# Case Study: A Nanobody against a PilZ Domain-Containing Protein

The target is a PilZ domain-containing protein from Gammaproteobacteria, and the binder is a nanobody. Residues are numbered sequentially along each chain as shown.

Target sequence: MSAPHTQFEDTCEITGIDNDVTVTGEILQFREHEFITAMIDRSARVSLRWNDRAHVYVGTFGGVEFESPGPKAITGPKRLGGAR

Starting nanobody, the first reference: QVQLQESGGGLVQAGESLRLSCAASGGTSSIKVMGWFRQAPGKEREFVASILWSDGRTYAMDFVKGRFTISRDNSKNTLYLQMNSLKPEDTAVYYCAASKINFFFKGAEVYDYWGQGTQVTVSS

Backbone model:
């Protein structure tokens, strides 16, 4: 029996602080409470790092400071481990 | 190829208004954002304002808020910058720019297409 593990959505909300515009980012890499690498509009790669004080991921690209709460955790039924 | 052509620049006195135009042509279906940059002599090119082409939302820097209004005419693929209450500090070459990325970036490096610029000179 494998232990349950947390899965996350493959997108996250990313907000430009300068312009207060929120878009959906497609996550390329994610480590909870460390970093996010995501694509905006399938064209711009942005890198965000976890800020412990603000409790959000933060980064800069294209002259804009971004923040994101990160991807939502998936809370459906856990798959109970079987074979191999 | 996308081509951008600015017009409407000129010499005006402080307090007067100008309206810049930028006509887009060529493969314009790829354009998601259009905007204006400016470059004063001896300074870096700086972002002024932009508009999302799909829905018309706008973003402008604080140094022009209340004085400049960015707008568009979708039927003509034309971008405008209405510049009111002009100051000598607004003297610069104004550039039209376009991006294939649907977001309000301020960095020139994310804009794919550029016009040749139009001179705006504001005398005191």
């Amino acid at each position: 029996m494998s232990a349950p593990h947390t899965q996350f959505e493959d997108t996250c909300e990313i907000t430009g602080i300068d312009n207060d515009v929120t878009v959906t980012g497609e996550i390329l890499q994610f480590r909870e409470h460390e970093f996010i690498t995501a694509m905006i509009d399938r064209s711009a790669r942005v890198s965000l790092r976890w800020n412990d004080r603000a409790h959000v991921y933060v980064g800069t690209f294209g002259g804009v400071e971004f923040e994101s709460p990160g991807p939502k955790a998936i809370t459906g039924p856990k798959r109970l481990g079987g074979a191999r | 190829q996308v081509q951008l052509q600015e017009s409407g620049g000129g010499l005006v006195q402080a307090g007067e208004s100008l309206r810049l135009s930028c006509a887009a042509s060529g493969g314009t279906s790829s354009i998601k954002v259009m905007g204006w940059f400016r470059q004063a002599p001896g300074k870096e090119r700086e972002f002024v304002a932009s508009i999302l082409w799909s829905d018309g939302r706008t973003y402008a820097m604080d140094f022009v808020k209340g004085r400049f209004t960015i707008s568009r005419d979708n039927s003509k693929n034309t971008l405008y910058l209405q510049m009111n209450s002009l100051k000598p500090e607004d003297t610069a070459v104004y550039y039209c720019a376009a991006s294939k990325i649907n977001f309000f970036f301020k960095g020139a490096e994310v804009y794919d297409y550029w016009g040749q610029g139009t001179q705006v000179t504001v005398s005191s």

Structures and effects alike are computed, not measured: each reported effect rests on an interface score from a structure prediction model.

## 1. Tyr59Thr

Tyr59 sits in CDR2 of the nanobody, where its ring lay against target residues Asp18 and Asn19. This swap put a small, polar threonine in its place.

Tyr59Thr, predicted effect: strongly unfavorable for binding. The reference stayed as it was. The model gave no trustworthy placement for Thr59, so its contacts cannot be read. The likely reason is size: threonine has no ring with which to cover the two target residues.

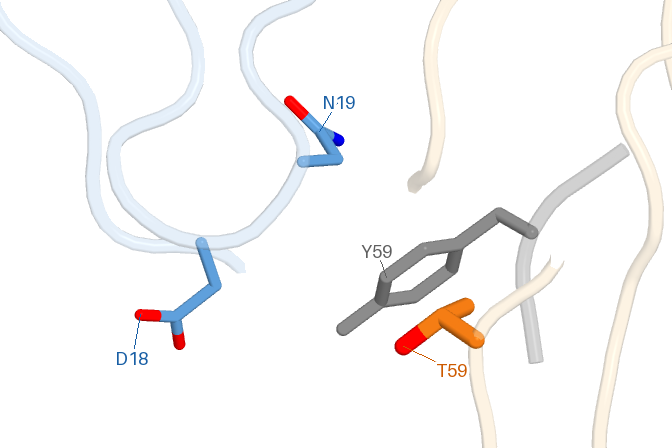
Close-up of Tyr59Thr with target residues Asp18 and Asn19; the old side chain is gray, the new one orange and the target's residues blue. Here and below, any dashes link polar atoms that lie close in one sampled model; the description keeps to bonds found in a majority of the models.

## 2. Phe103Ser/Phe105Val

Both positions lie in CDR3. Phe103 packed against target residues Val21, Val23 and Phe66, while Phe105 was in contact with Ala44, Phe61, Gly62, Val64 and Phe66 of the target. The variant replaced the first with a small polar residue and the second with a smaller nonpolar one.

Here is the call for Phe103Ser/Phe105Val: binding was predicted to be far down, and the reference was kept. Neither new side chain was placed with confidence. Losing two aromatic rings from a largely nonpolar patch probably cost much of the contact, but the pair cannot show which swap mattered more.

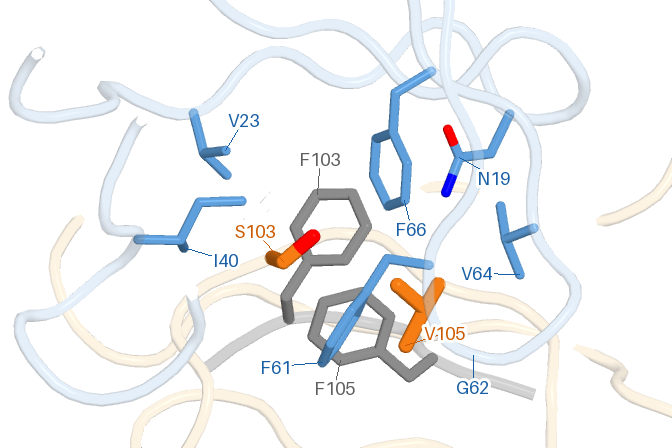
Close-up of Phe103Ser and Phe105Val with target residues Asn19, Val23, Ile40, Phe61, Gly62, Val64 and Phe66.

## 3. Tyr59Ile

This variant returned to CDR2, where Tyr59 of the reference still packed on Asp18 and Asn19 of the target. Isoleucine is nonpolar and bulkier than threonine, but it is not aromatic.

The Tyr59Ile variant was predicted to lose a great deal of affinity for the target, so the reference did not change. Again the model offered no dependable position for the new residue. Greasy bulk alone was apparently no substitute for a flat ring beside these two polar target residues.

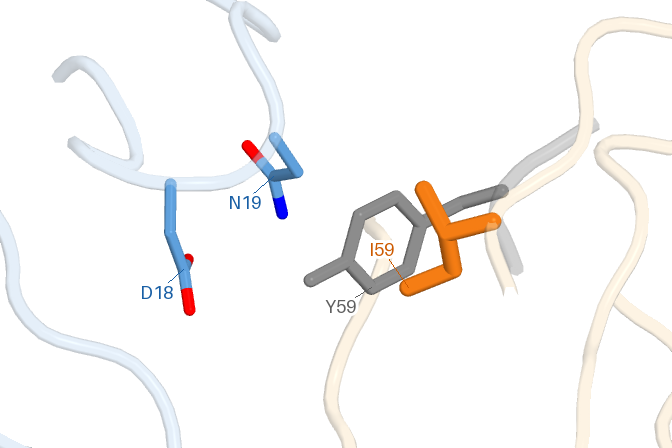
Close-up of Tyr59Ile with target residues Asp18 and Asn19.

## 4. Phe103Ile

Here Phe103 was changed by itself. In the reference its ring packed on Val21, Val23 and Phe66 of the target, and isoleucine kept the nonpolar character while giving up the ring.

Introducing Phe103Ile into the binder was predicted to lower its affinity sharply. The reference was retained. No reliable pose emerged for Ile103, so the cause is an inference: the aromatic ring seems to matter here beyond simply being nonpolar.

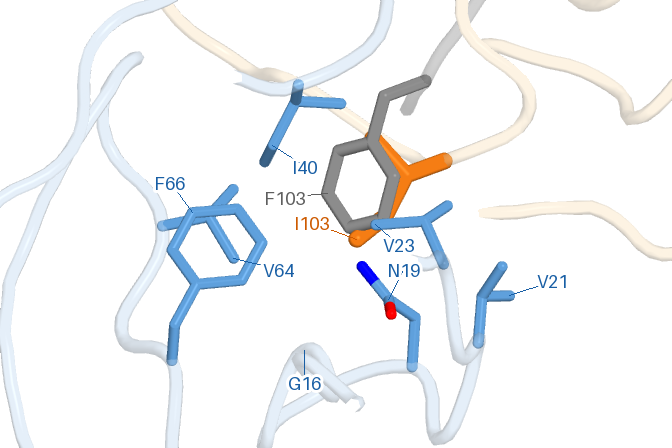
Close-up of Phe103Ile with target residues Gly16, Asn19, Val21, Val23, Ile40, Val64 and Phe66.

## 5. Phe103Tyr

The same CDR3 position was tested with tyrosine, which keeps the ring and adds a hydroxyl group. The starting point was again Phe103 packed on target residues Val21, Val23 and Phe66.

Phe103Tyr, predicted effect: favorable for binding. The swap was carried forward, making this variant the new reference. The side chain of Tyr103 hydrogen-bonded to the target backbone at Gly16 and Val21 and to Asn19, and it packed on Val21, Val23, Ile40, Val64 and Phe66. Elsewhere, Phe104 of the binder lost a backbone hydrogen bond to target Asn19, and Lys106 lost its packing on Asp18. The likely gain came from pairing an aromatic ring with a polar group.

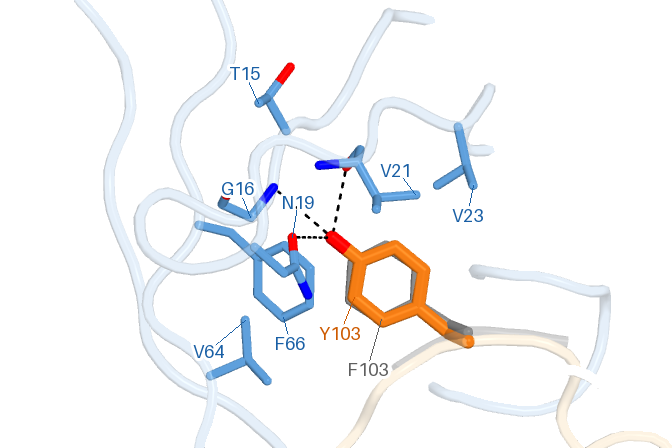
Close-up of Phe103Tyr with target residues Thr15, Gly16, Asn19, Val21, Val23, Val64 and Phe66.

## 6. Tyr59Phe/Gly107Ser

In the new reference, Tyr59 hydrogen-bonded to target Asp18 and packed on Asp18 and Asn19. Gly107, in CDR3, shared a backbone-to-backbone hydrogen bond with target Gly62. The variant removed a hydroxyl at the first position and added one at the second.

Here is the call for Tyr59Phe/Gly107Ser: binding was predicted to be about flat, and the reference was kept. Phe59 still packed on Asp18 and Asn19. Ser107 kept the backbone bond, and its side chain added hydrogen bonds to the target backbone at Gly62 and Gly63 as well as packing on Gly62. A polar contact lost in one place and others gained elsewhere may have offset each other, though the pair cannot settle that.

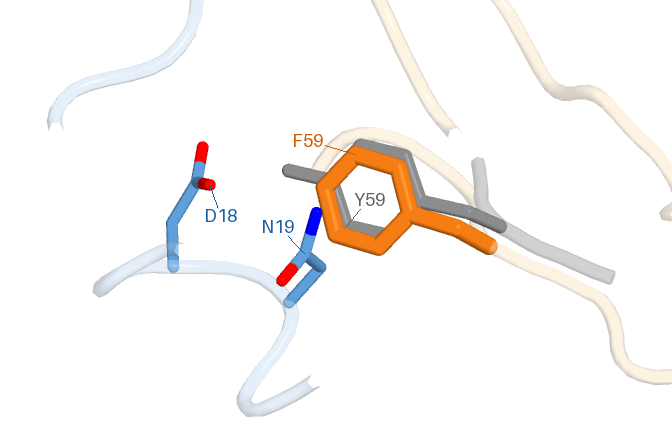
Close-up of Tyr59Phe, from the double variant, with target residues Asp18 and Asn19.

## 7. Gly107Ser

This variant made the CDR3 swap alone. Gly107 of the reference met the target through its backbone hydrogen bond with Gly62.

The Gly107Ser variant was predicted to keep roughly the affinity of the reference, which therefore stood. Ser107 held the backbone bond, hydrogen-bonded through its side chain to the backbone of target residues Gly62 and Gly63, and packed on Gly62. The contacts do not explain why these additions brought no clear gain.

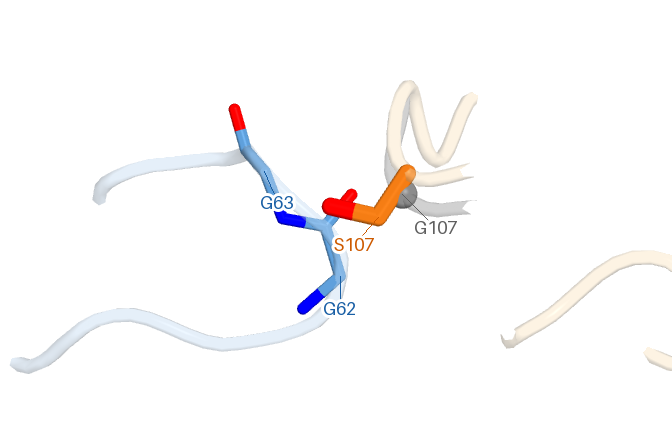
Close-up of Gly107Ser with target residues Gly62 and Gly63.

## 8. Tyr59Phe/Ser99Leu

Tyr59 of the reference packed on target residues Asp18 and Asn19 and hydrogen-bonded to Asp18. Ser99, near the start of CDR3, had no lasting contact with the target. The variant made both side chains less polar.

Introducing Tyr59Phe/Ser99Leu into the binder was predicted to raise its affinity for the target. Both swaps were carried forward into a new reference. Phe59 kept its packing on Asp18 and Asn19 without the hydrogen bond, and Leu99 still made no lasting target contact. Lys32, in CDR1 of the binder, gained a salt bridge with target Asp41. That added charge pairing may have helped, but the credit cannot be divided between the two swaps here.

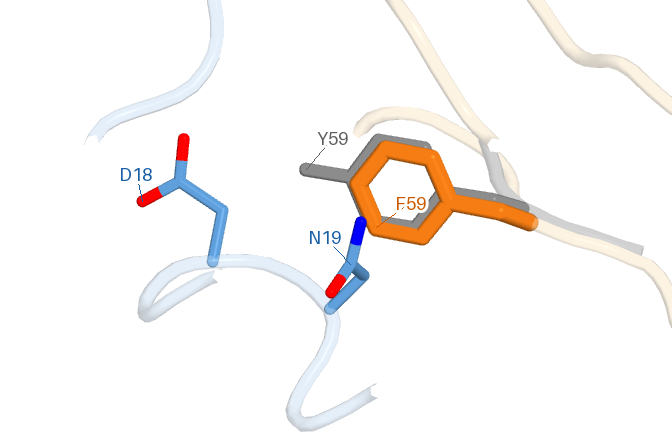
Close-up of Tyr59Phe, from the double variant, with target residues Asp18 and Asn19.

## 9. Lys100Arg

Lys100 is a CDR3 residue that made only marginal contact with target Asp41. Arginine preserved the positive charge on a different side chain.

Lys100Arg, predicted effect: close to neutral for binding. The reference was unchanged. Arg100 made the same marginal contact with Asp41, which fits a swap between two positively charged residues at the fringe of the interface.

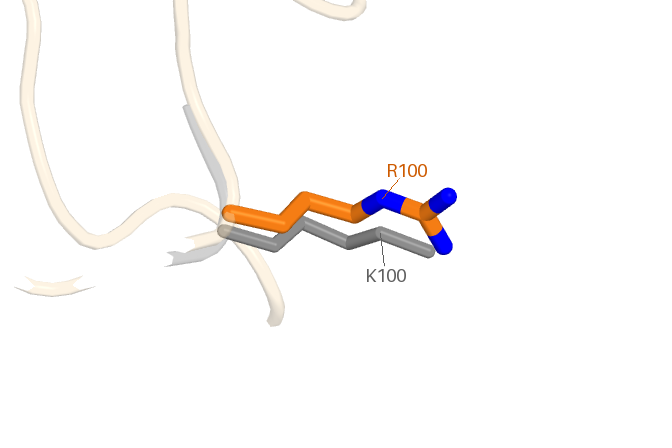
Close-up of Lys100Arg; no target residue is close enough to be drawn.

## 10. Phe59Leu

Position 59 in CDR2 now held phenylalanine, which packed on target residues Asp18 and Asn19. Leucine retained the nonpolar character but not the ring.

Here is the call for Phe59Leu: binding was predicted to be down, and the swap was not kept. Leu59 packed on Asn19 but no longer on Asp18, and Tyr103 of the binder lost its own packing on Asn19. The smaller, non-aromatic side chain probably covered this polar corner of the target less well.

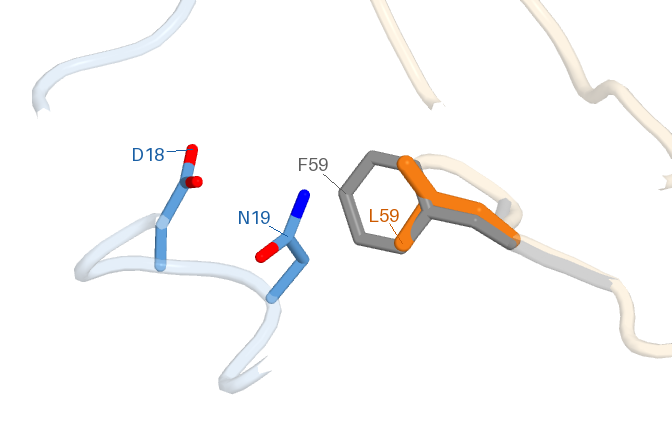
Close-up of Phe59Leu with target residues Asp18 and Asn19.

## 11. Phe105Leu

Phe105 of the reference, in CDR3, packed on Ala44, Phe61, Gly62 and Phe66 of the target. Leucine is also nonpolar, but smaller and without a ring.

The Phe105Leu variant was predicted to gain affinity for the target, and it became the new reference. Leu105 packed on Phe61, Val64 and Phe66. Among its binder neighbors, Ile101 gained packing on target Phe61 but lost Ser43, and Val110 lost Phe61. Leucine evidently suited this nonpolar patch, but with contacts both won and lost, the contact pattern does not fully explain the gain.

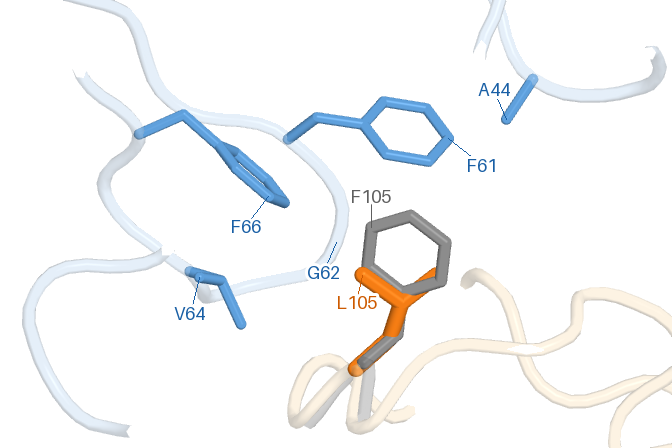
Close-up of Phe105Leu with target residues Ala44, Phe61, Gly62, Val64 and Phe66.

## 12. Tyr103Ser

Tyr103 of the reference hydrogen-bonded through its side chain to the target backbone at Gly16 and Val21 and to Asn19. It also packed on Asn19, Val21, Val23 and Phe66. Serine kept a hydroxyl but dropped the ring.

Introducing Tyr103Ser into the binder was predicted to lower its affinity severely. The reference stood. Ser103 had no confidently modelled position. A hydroxyl on so short a side chain probably cannot replace the broad contact of an aromatic ring.

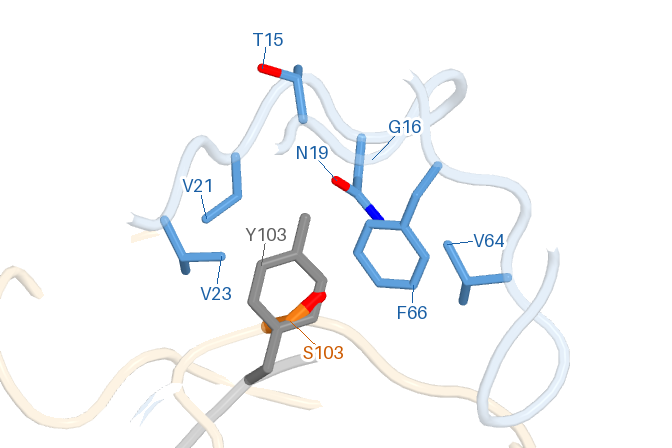
Close-up of Tyr103Ser with target residues Thr15, Gly16, Asn19, Val21, Val23, Val64 and Phe66.

## 13. Phe104Ser/Glu109Thr

Both residues belong to CDR3. Phe104 packed on target Val21, whereas Glu109 only grazed target residues Gly62 and Gly63. The variant put small polar side chains at both sites.

Phe104Ser/Glu109Thr, predicted effect: strongly unfavorable for binding. The reference was retained. Neither replacement was placed reliably. Loss of the nonpolar ring beside Val21 is a plausible contributor, but the two swaps were not separated.

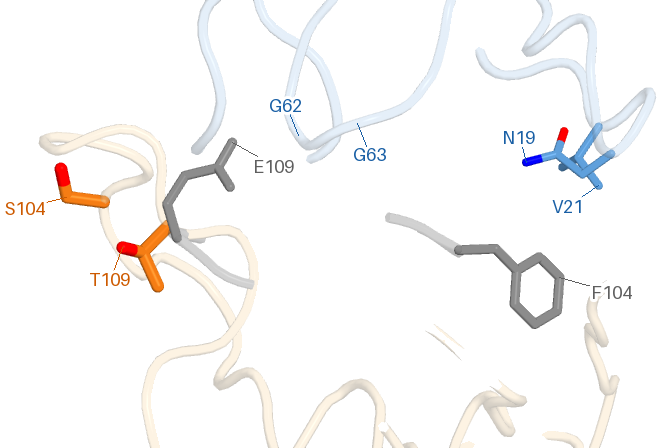
Close-up of Phe104Ser and Glu109Thr, with the variant laid onto the earlier design's pose, and target residues Asn19, Val21, Gly62 and Gly63.

## 14. Lys106Leu/Val110Phe

Lys106, in CDR3, formed a salt bridge with target Asp18, shared a backbone-to-backbone hydrogen bond with Gly62, and packed on Gly63 and Val64. Val110, further along the loop, packed on target Gly62. The variant exchanged the charged residue for a nonpolar one and the valine for a larger aromatic.

Here is the call for Lys106Leu/Val110Phe: binding was predicted to be far down, so the reference did not move. The model reached no firm placement for either new residue. Leucine cannot form a salt bridge with Asp18, which may explain part of the loss; the share due to Phe110 remains unknown.

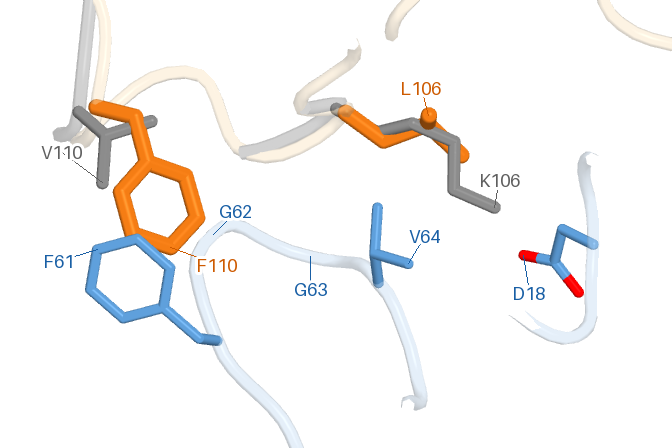
Close-up of Lys106Leu and Val110Phe, with the variant laid onto the earlier design's pose, and target residues Asp18, Phe61, Gly62, Gly63 and Val64.

## 15. Phe59Tyr

This swap restored the original tyrosine in CDR2, leaving the rest of the reference intact. Phe59 packed on target residues Asp18 and Asn19.

The Phe59Tyr variant was predicted to keep about the same affinity as the reference, which was not replaced. Tyr59 packed on the same two residues, with no hydrogen bond modelled this time. The shared aromatic ring probably accounts for the similar result.

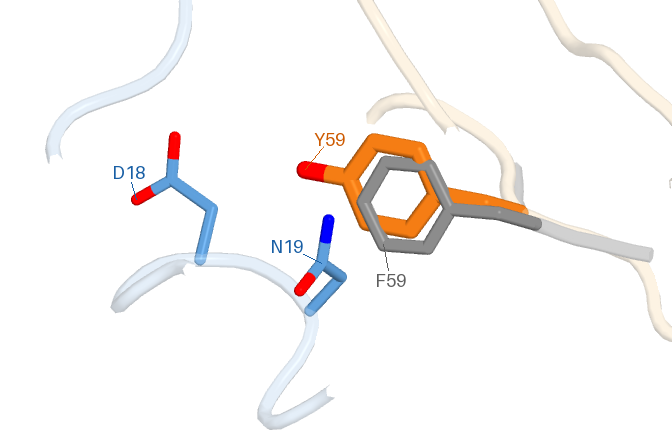
Close-up of Phe59Tyr with target residues Asp18 and Asn19.

## 16. Gly107Lys

Gly107 of the reference still held its backbone-to-backbone hydrogen bond with target Gly62. Lysine brought a long, positively charged side chain to this CDR3 position.

Introducing Gly107Lys into the binder was predicted to lower its affinity for the target, and the reference was kept. Lys107 preserved the backbone bond and packed on Gly62, but Leu105 of the binder lost its packing on target residues Val64 and Phe66. The bulk of the new side chain may have disturbed that nonpolar contact.

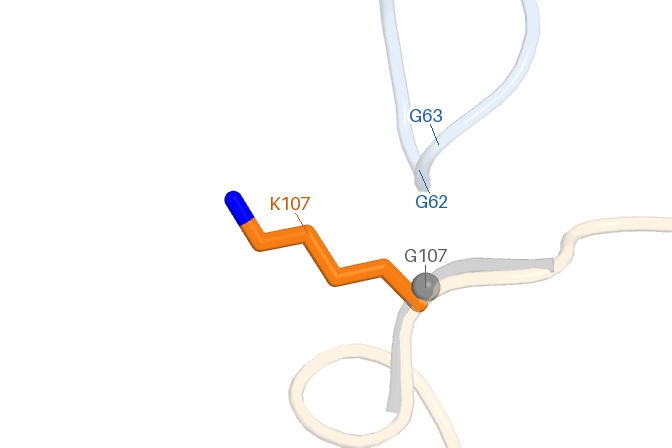
Close-up of Gly107Lys with target residues Gly62 and Gly63.

## 17. Asn102Gln

Asn102, in CDR3, made a hydrogen bond to target Asp41 through its backbone. Glutamine carries the same polar group on a slightly longer side chain.

Asn102Gln, predicted effect: strongly unfavorable for binding. The reference remained in place. Gln102 kept the backbone hydrogen bond to Asp41, while neighboring Ile101 lost its packing on target Phe61. That single lost contact hardly accounts for so large a predicted drop, which is left unexplained.

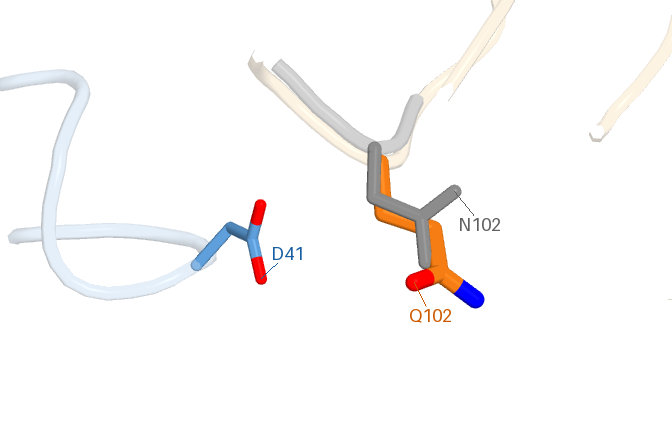
Close-up of Asn102Gln with target residue Asp41.

## 18. Leu105Gln

Leu105 of the reference packed on target residues Phe61, Val64 and Phe66. Glutamine is similar in size but polar.

Here is the call for Leu105Gln: binding was predicted to be far down, and the swap was dropped. Gln105 had no trustworthy pose. A polar side chain is probably a poor match for these three nonpolar target residues.

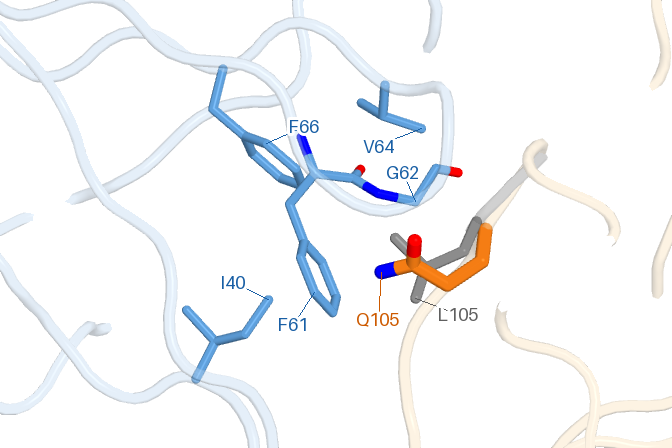
Close-up of Leu105Gln, with the variant laid onto the earlier design's pose, and target residues Ile40, Phe61, Gly62, Val64 and Phe66.

## 19. Tyr103Phe/Leu105Phe

This variant put phenylalanine back at both CDR3 positions. Tyr103 hydrogen-bonded through its side chain to the target backbone at Gly16 and Val21 and to Asn19, and packed on Asn19, Val21, Val23 and Phe66. Leu105 packed on Phe61, Val64 and Phe66 of the target.

The Tyr103Phe/Leu105Phe variant was predicted to lose much of its affinity for the target, and the reference was kept. Phe103 packed on Gly16, Val21, Val23 and Phe66 but made none of the hydrogen bonds. Phe105 packed on Phe61, Gly62 and Val64. Several neighboring contacts shifted, with more gained than lost. The missing hydroxyl of Tyr103 is a likely contributor, although the two swaps were not tested apart here.

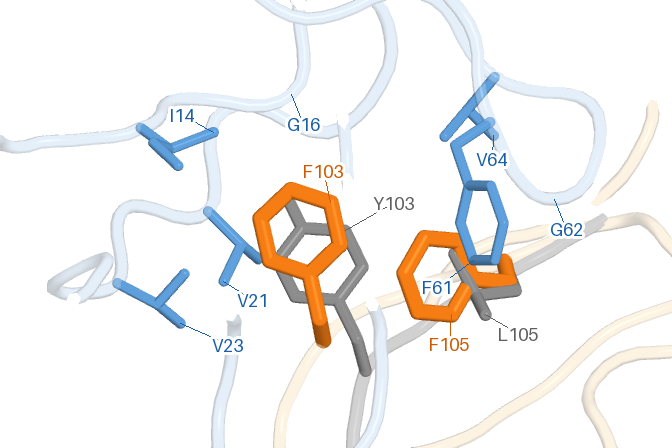
Close-up of Tyr103Phe and Leu105Phe with target residues Ile14, Gly16, Val21, Val23, Phe61, Gly62 and Val64.

## The Final Design

The best design overall was the reference set by Phe105Leu. It differed from the starting nanobody by Tyr59Phe, Ser99Leu, Phe103Tyr and Phe105Leu, and its predicted binding was far better than that of the start.

Final sequence: QVQLQESGGGLVQAGESLRLSCAASGGTSSIKVMGWFRQAPGKEREFVASILWSDGRTFAMDFVKGRFTISRDNSKNTLYLQMNSLKPEDTAVYYCAALKINYFLKGAEVYDYWGQGTQVTVSS

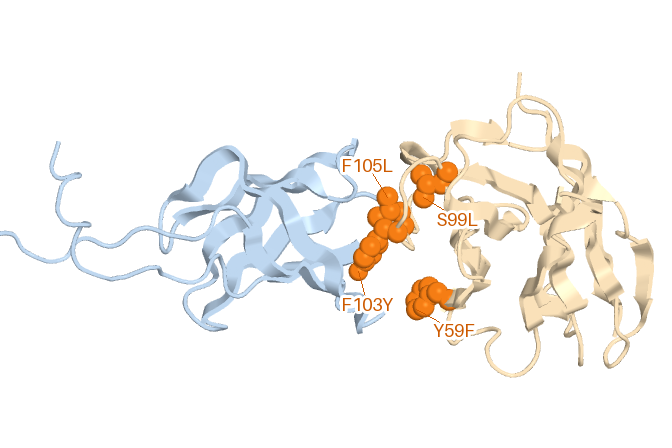
The whole final complex, with the target pale blue, the binder pale orange, and the side chains that differ from the start shown as orange spheres.

## What This Target Wants from a Binder

The predictions favor a CDR3 that carries most of the interface, supported by an aromatic residue in CDR2. At position 103 they favor tyrosine: its ring meets target residues Val21, Val23 and Phe66, and its hydroxyl serves the polar surroundings. Serine and isoleucine are best avoided there. Phenylalanine was the weaker choice in the starting design, and its return alongside Leu105Phe also fared badly.

Position 105 calls for a nonpolar side chain against target residues Phe61, Val64 and Phe66. Leucine was favored over phenylalanine and glutamine was strongly disfavored; valine was tried only together with Phe103Ser, so it remains unjudged.

Position 59 needs an aromatic ring beside target residues Asp18 and Asn19. Phenylalanine and tyrosine were predicted to be nearly interchangeable in the later design, while leucine, isoleucine and threonine all fell short. That near-equivalence hints that Ser99Leu contributed to the gain it shared with Tyr59Phe, but Ser99Leu was never tested alone.

Position 107 tolerates glycine or serine next to target Gly62, but lysine is better avoided. Asn102 is best left alone, even though its contacts do not explain why. Lys100 can become arginine with little predicted change. Keeping Phe104 near target Val21 and Lys106 paired with target Asp18 is the cautious choice, since both were changed only in company with another residue.